Let's begin with a phenylalanine. It sits on a helix of our target, UPF0102 protein DRI98_07535 from Bacteroidota, and offers its greasy ring beside the open edge of a beta sheet.

Here is the target: MNHCDIGRNAEQLAVGFLRARGYHIWRTNWRWGKKELDIVATFGGLLIVVEVKSMVGNRVNHPSEVVDQRKQRHIVRAAEGFIRVFNSHRPTRFDVIAVIYHAGRIEIEHIENAFRPEVE

And here is our starting minibinder, 78 residues long: MRRRTRLFIDILENGDIPAVRYEAGERYPSVVFVGSDVDAPEYRRRFDEEDVVAVFTFPLELSNKKLYVVFVLFRLRE

The predicted pose of the binder on its target:
């Protein structure tokens, strides 16, 4: 398993997982200048911004849901850009999907509402 | 409050067709198939076809093997 395949495969798995659970995928790998979003979807009237994390290994255990604060701010700013570009009025939720590759098994964990924008 | 959902996908080596797996306690029984030659209609026929709502298939490349992942969405039963 090489590292490029791991990342691309994880995003495809996350999209498949979300679609199977009734999400409508709006964009994947959205780029606008330096801004990037892995998955933008809609569900239940919400705009769902999903960050996909992938890893190989043994349950290092501490939650794959942790996205460091600098990355969270980047994602929030990218989502603001998306909202402006597409004139979305939907409330926004930020989720994480972790894809963990084990020997002989893939684990997918979906964490709804994993983080929210900080108030300044 | 955060909601967490887990799914496990078993990968079988040497051309075996993966068994159907459900996460224990999962409310939405979605089934994922991973195989080298995936026939989603054939996998669907292994289950009560009245309950199948949709099938999604996409490629997955692992360990120099090309596999196909099949998500099968089932109608929920109470």

Every structure and binding effect I describe is computed, and none is measured in a laboratory.

That phenylalanine is the target's Phe17. The binder's first strand pairs with the target's edge from Gly104 to Glu112, while its fourth and fifth strands lie across the helix. A script picks mutations in the binder and applies them to the best design so far, which I'll call the template.

## D10N and L62P

The binder's Asp10, on the first strand, forms a salt bridge with target Arg105. Its Leu62, on the fourth, rests against target Met1 and Tyr101. Introduce D10N and L62P, and what you get is a decline in predicted binding. The mutant has no reliable placement on the target. Asparagine gives up the charge and proline may distort the strand, so either could be responsible.

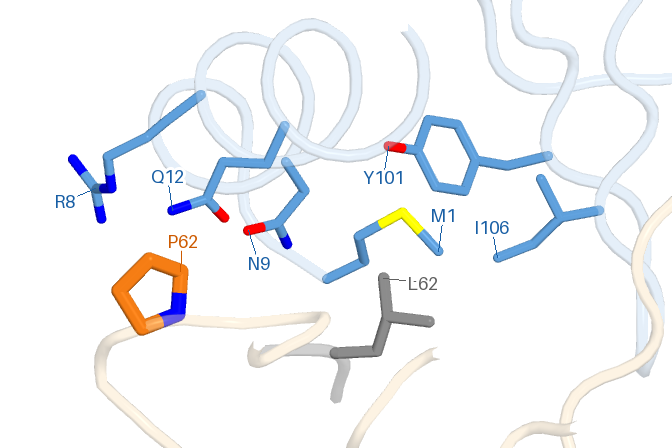
L62P near target Met1 and Tyr101, with the mutant laid onto the template's pose, the old side chain in gray, the new in orange and target residues in blue. The close-ups each come from a single predicted structure, whose polar contacts are dashed; only those that persist from model to model count as bonds in the text.

## F8W, D10P and F71L

Along with Asp10, we change binder Phe8, which lies against target Arg105 and Glu107, and binder Phe71, which covers target Gly16, Phe17 and Ala20. The model says this trio weakens the interface, and it settles on no clear pose. I suspect the proline, which lacks the amide hydrogen used in strand pairing, but we cannot separate it from the other two.

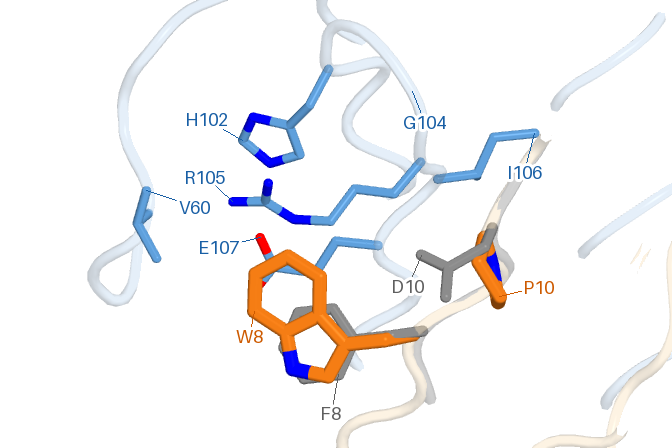
F8W and D10P beside target Arg105, Ile106 and Glu107.

## F56L and E61N

On the fourth strand, binder Phe56 touches target Arg19. Binder Glu61 makes a backbone hydrogen bond to target Asn9 and sits near another negative charge, target Asp5. With F56L and E61N, the predicted complex is likely about as tight as before, so the template stays.

Leucine still reaches Arg19, and asparagine keeps the backbone bond without the repulsion. Binder Phe71 loses target Ala20, however, so small effects may cancel.

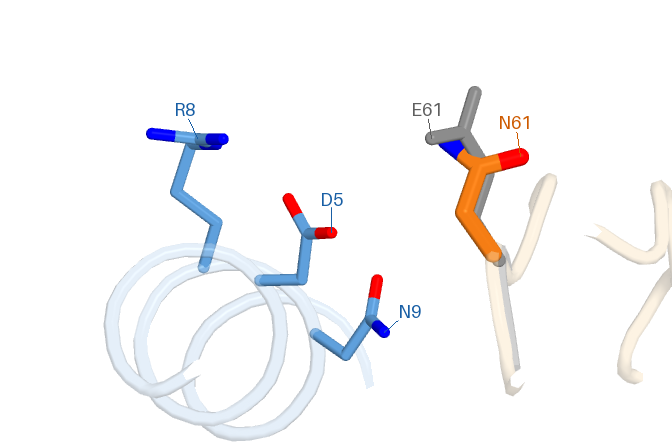
E61N near target Asp5, Arg8 and Asn9.

## I9D, F58W and E61D

Binder Ile9 pairs backbone to backbone with target Ile106, and binder Phe58 sits on Gln12, Leu13 and Gly16 of the target helix. Replace both, shorten Glu61 to aspartate, and predicted binding falls. No trustworthy pose emerges. A charge at position 9 could unsettle the pairing strand, or tryptophan could be too bulky against the helix.

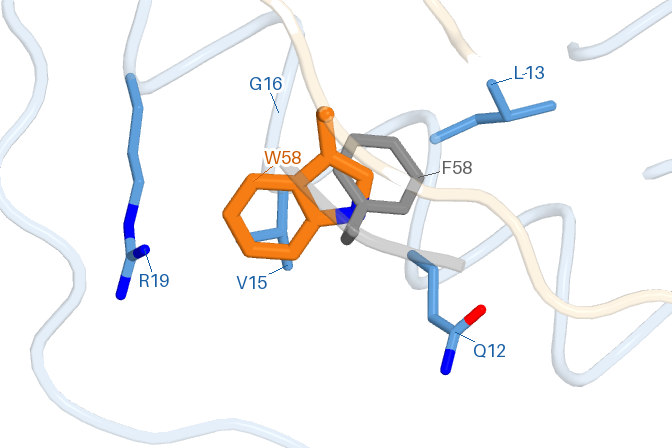
F58W beside target Gln12, Leu13 and Gly16.

## I9Q and F58H

Now the same strand-pairing isoleucine and helix-facing phenylalanine become glutamine and histidine. The model says the interface weakens, again with no dependable pose. Both mutations trade a hydrophobic side chain for a polar one, which may be costly where two surfaces exclude water.

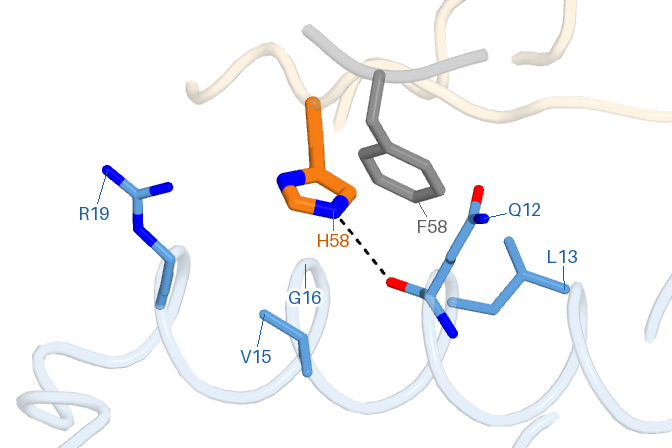
F58H beside target Gln12, Leu13 and Gly16.

## M1N, R2N and S63M

These are all binder loop positions. Met1 has no lasting contact, Arg2 touches target Ile111 and hydrogen bonds to the backbone of target Ala114, and Ser63 grazes the target's own Met1. The modelled complex with this mutant is likely little different, and we keep the template.

Asn2 holds on to Ile111 but releases Ala114, and Met63 still only grazes its neighbor. That suggests the bond to Ala114 contributes little.

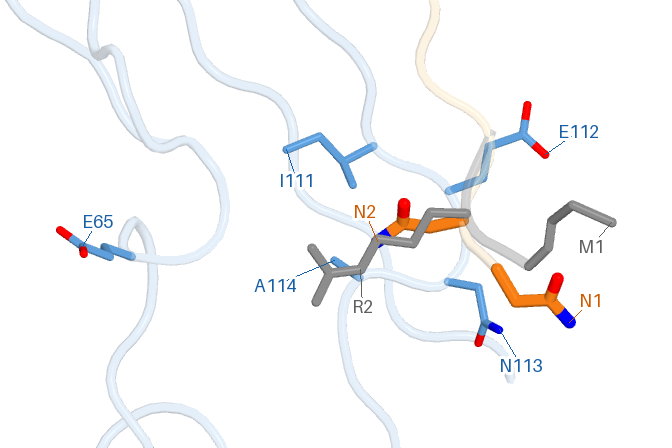
R2N and M1N near target Ile111 and Ala114.

## T5L and L60S

Binder Thr5 touches target Phe17 and pairs with the backbone of target His110, while binder Leu60 leans on target Asn9 and Leu13. Introduce T5L and L60S, and you get poorer predicted binding, with no pose we can trust. Leucine might crowd the paired strands, or serine might leave the helix poorly covered.

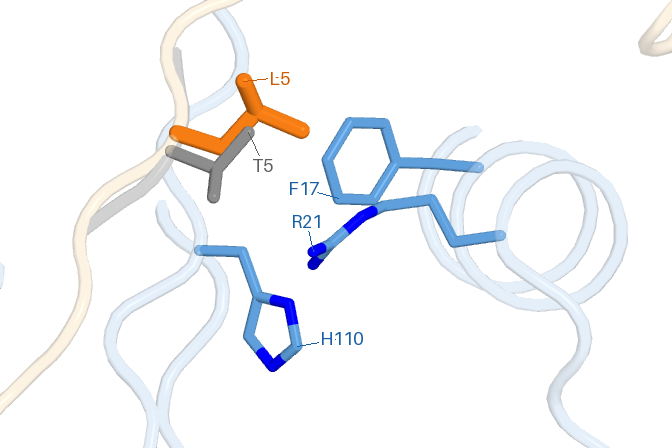
T5L among target Phe17, Arg21 and His110.

## L7A and F71N

Both of these binder residues touch target Phe17. Leu7 also packs and pairs with target Ile108, and Phe71 extends over target Gly16 and Ala20. According to the model, L7A with F71N weakens the interface, and the binder's position becomes uncertain. Together they probably strip away much of the hydrophobic cover around Phe17.

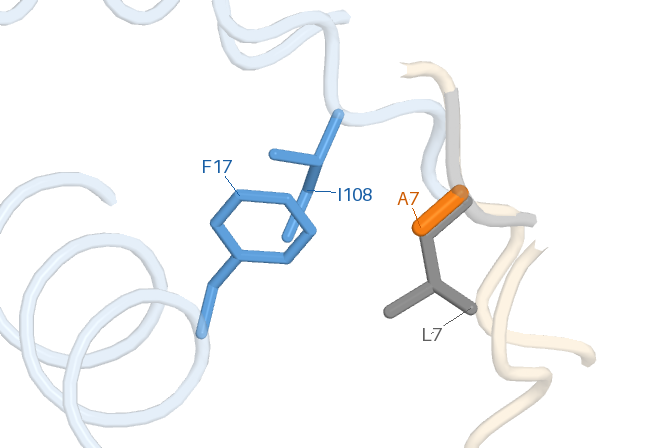
L7A beside target Phe17 and Ile108.

## F58V and E61M

We return to binder Phe58, on target Gln12, Leu13 and Gly16, and binder Glu61, near target Asp5. The predicted complex bearing F58V and E61M is likely tighter, and this mutant becomes the template.

Val58 keeps Gln12 and Leu13, and binder Phe71 now reaches Leu13 too. Met61 retains the backbone bond to target Asn9 without the charge. Removing that charge brought no net gain in the E61N mutant, so the compact, strand-friendly valine may matter here, though neither mutation is tested alone.

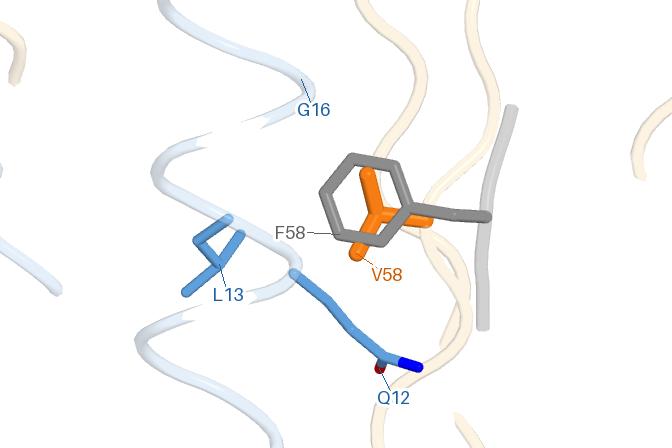
F58V beside target Gln12, Leu13 and Gly16.

## T5S and Y28H

In this template, binder Thr5 touches target Phe17 and Arg21, and binder Tyr28, on the third strand, also meets Arg21. Introduce T5S and Y28H, and there is no real shift in predicted binding, so neither is kept.

Ser5 loses the packing but still pairs with target His110, and His28 just brushes target Ala20. A new salt bridge from binder Arg4 to target Glu65 may compensate.

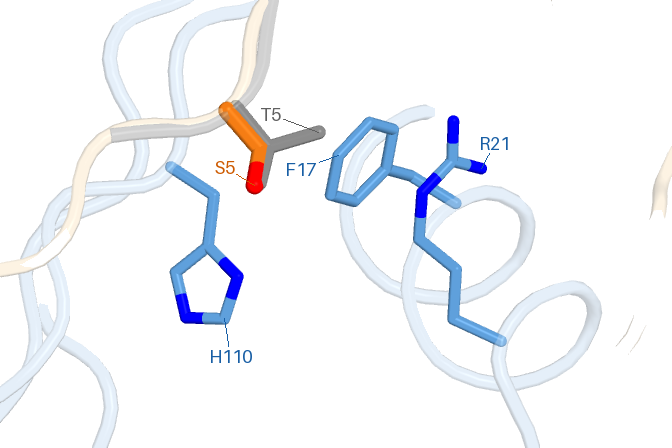
T5S among target Phe17, Arg21 and His110.

## R2Y and F71S

Binder Arg2 contacts target Ile111 and Ala114, while binder Phe71 now spans target Leu13, Gly16, Phe17 and Ala20. The model says R2Y with F71S weakens the interface, leaving no convincing pose. Position 2 has already tolerated asparagine, so the likelier cause is losing the ring at 71.

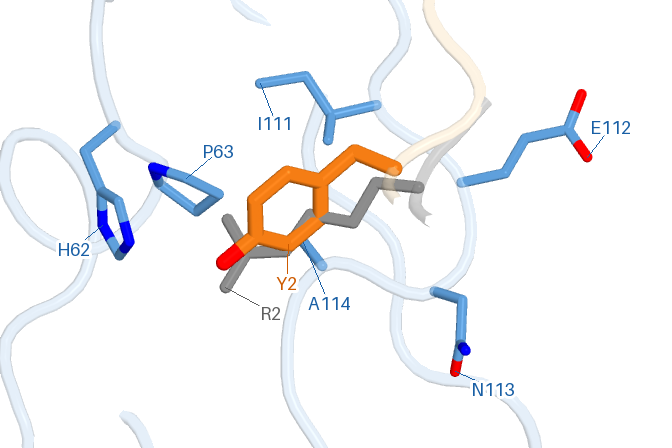
R2Y near target Pro63, Ile111 and Ala114.

## R3M and R4A

On the first strand, binder Arg3 pairs with and lies against target Glu112. Binder Arg4 bridges to target Glu109 and touches Ile111 nearby. The computed complex with R3M and R4A is likely much like the template's, so we leave both behind.

Met3 preserves the Glu112 contacts. Ala4 hardly reaches the target, and binder Arg2 and Phe71 each lose a contact. The exposed salt bridge seems dispensable here.

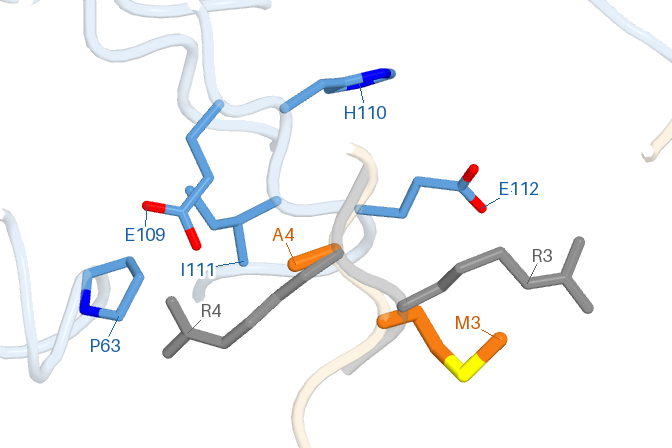
R4A and R3M along target Glu109 to Glu112.

## Y22F and P29A

Neither Tyr22, on the binder's second strand, nor Pro29, on its third, touches the target consistently. Introduce Y22F and P29A, and what you get is a large improvement in predicted binding. This is our new template.

Phe22 settles onto target Phe17, Ala20 and Arg21. Ala29 makes no steady contact, but its neighbor Ser30 now touches Ala20 and hydrogen bonds to its backbone. Binder Ala24 also meets Arg21, while binder Arg6 loses a bridge to target Glu109. Dropping the hydroxyl plausibly lets the ring enter a hydrophobic patch, and removing proline may let the third strand adjust.

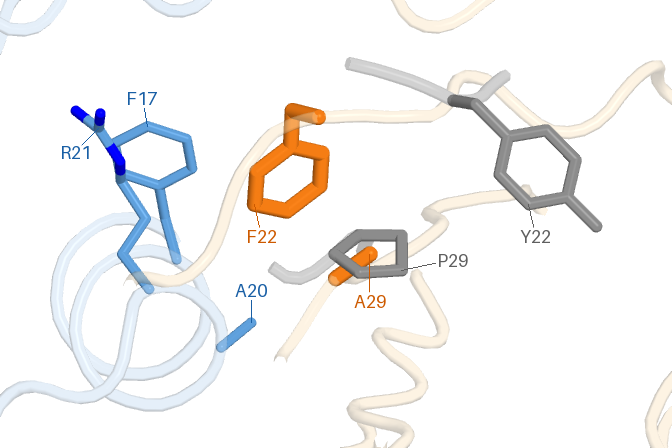
Y22F and P29A near target Phe17, Ala20 and Arg21, with the old binder laid onto the new pose.

## F22L, P59V and L62R

Here we change that newly engaged Phe22, along with binder Pro59, which skims target Asn9 and Gln12, and binder Leu62, which rests on target Met1, Tyr101 and Ile106. The predicted complex is likely far looser.

Leu22 reaches only Phe17, and Arg62 only Met1. Some new contacts near the binder's amino terminus don't make up the difference. Thinner hydrophobic packing at both sites is a reasonable explanation.

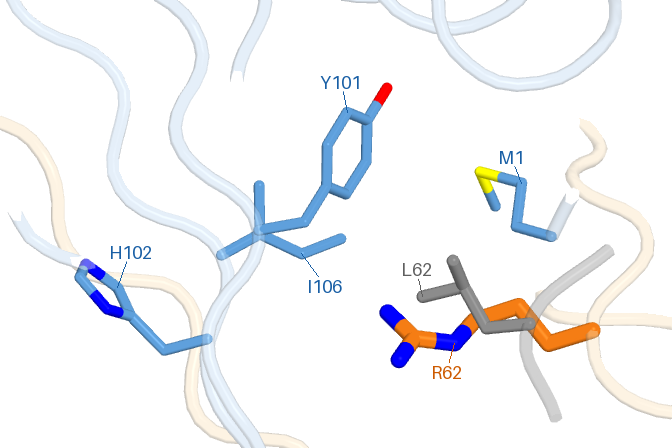
L62R near target Met1, Tyr101 and Ile106.

## V32T and V53K

These valines, on the binder's third and fourth strands, have no lasting contact with the target. Introduce V32T and V53K, and predicted binding drops sharply.

The replacements don't engage the target either. Binder Ser30 loses its hold on target Ala20, although binder Arg2 and Leu73 gain packing. The contacts hardly explain so large a drop, but the valines may support the binder's own sheet.

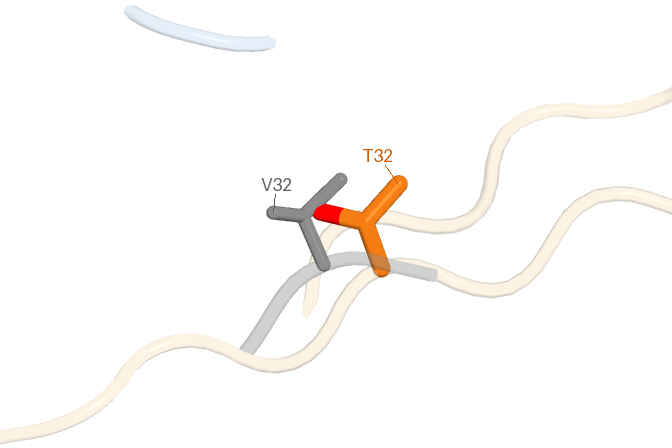
V32T, with no target residue close enough to be drawn.

## F56A, V72I and L73R

Binder Phe56 lies on target Arg19 and Ala20. On the fifth strand, Leu73 only grazes that pair, and Val72 has no steady contact. The model says these mutations strengthen the interface, so all three enter the template.

Arg73 hydrogen bonds to the backbone of Ala20 and lies along target Ala20, Arg21 and Gly22. Ala56 meets target Gly16, while Ile72 stays out of contact. The backbones of binder Val55 and Pro59 gain bonds to target Arg19 and Asn9, respectively. Binder Leu60 shifts from Asn9 to target Ile106, and binder Phe22 and Ala24 release Arg21. Perhaps arginine caps the helix end while alanine lets the sheet draw closer.

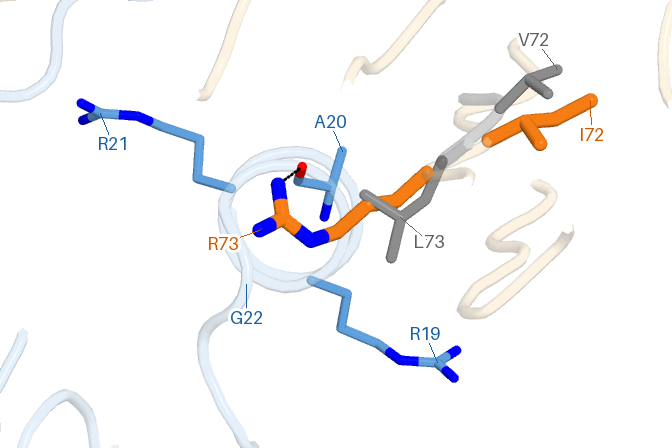
L73R and V72I near target Arg19 to Gly22.

## R4A and I9T

We revisit binder Arg4, on target Glu109 and Ile111, and binder Ile9, paired with target Ile106. The predicted complex with R4A and I9T is likely far looser, and it has no reliable pose.

An earlier template tolerated R4A, so suspicion falls on I9T. Every mutant with a polar residue at 9 has fared worse, though always with other mutations present. The isoleucine side chain may help hold its strand in place.

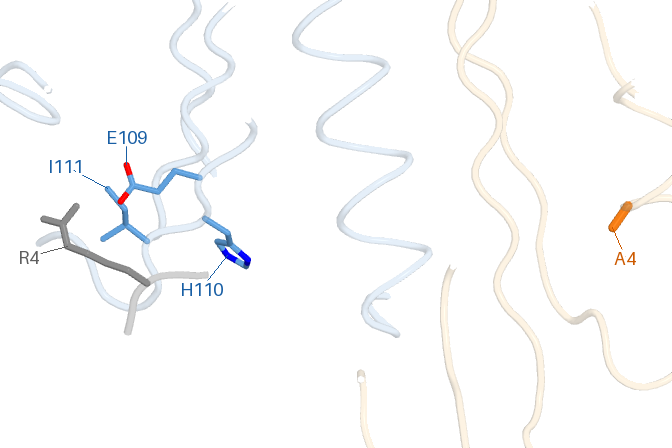
R4A beside target Glu109, His110 and Ile111, with the mutant laid onto the template's pose.

## R3K, I11V and D39S

Binder Arg3 pairs with target Glu112. Binder Ile11, in a loop, pairs with target Gly104 and touches target Ile106, while Asp39, on the binder's helix, has no steady contact. Introduce R3K, I11V and D39S, and predicted binding improves, so we keep them.

Lys3 and Val11 preserve the old contacts, and binder Ala54 gains target Arg19. Yet Lys3 also sits near the like charge of target Arg21, so the contacts don't clearly explain the gain.

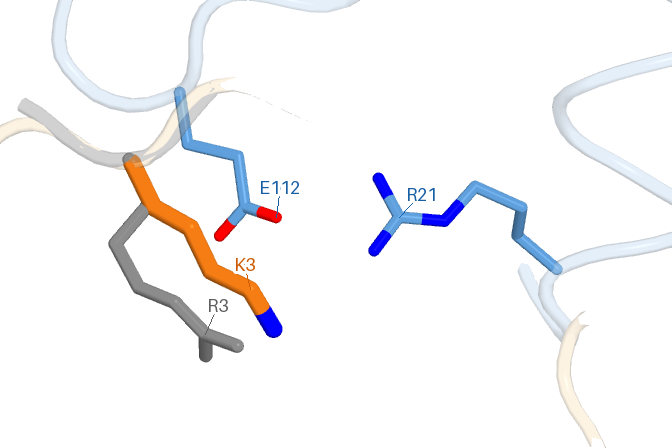
R3K near target Arg21 and Glu112.

## What this target asks of a binder

That mutant is the best design overall, with a confidently modelled interface and far better predicted binding than the start. It carries R3K, I11V, Y22F, P29A, D39S, F56A, F58V, E61M, V72I and L73R.

Here is its sequence: MRKRTRLFIDVLENGDIPAVRFEAGERYASVVFVGSDVSAPEYRRRFDEEDVVAVATVPLMLSNKKLYVVFIRFRLRE

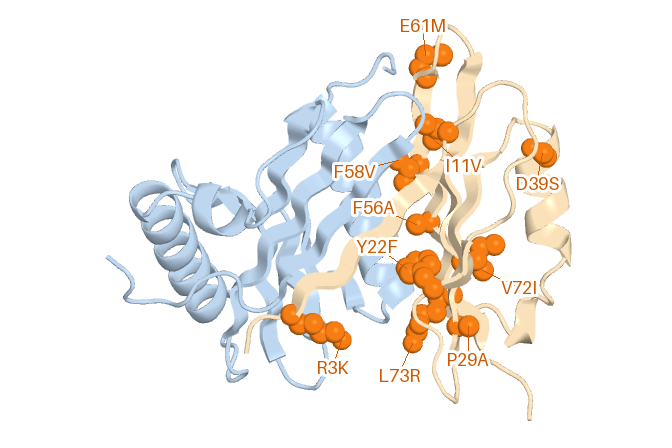
The whole final complex, with the target in pale blue, the binder in pale orange and side chains that differ from the start as orange spheres.

So what do the predictions favor? First, a strand that pairs with the target's edge through the backbones of binder positions 3, 5, 7, 9 and 11, with a hydrophobic residue at 9. Binder Arg4, Arg6 and Asp10 complement the charges of target Glu109, Glu107 and Arg105, although the Arg4 bridge looks expendable in at least one setting.

Second, they favor hydrophobic cover for target Phe17, supplied by binder Leu7, Phe22 and Phe71. Third, they favor a close fit along the helix, with small side chains at binder positions 56 and 58, and with binder Ser30 and Arg73 bonding to the backbone of target Ala20.

They disfavor new prolines in the contacting strands, polar residues at binder positions 9 and 71, a smaller side chain at 22, and polar replacements for the valine pair at 32 and 53, even though that pair has no steady contact with the target. Because the mutations always come in groups, treat each of these preferences as an inference.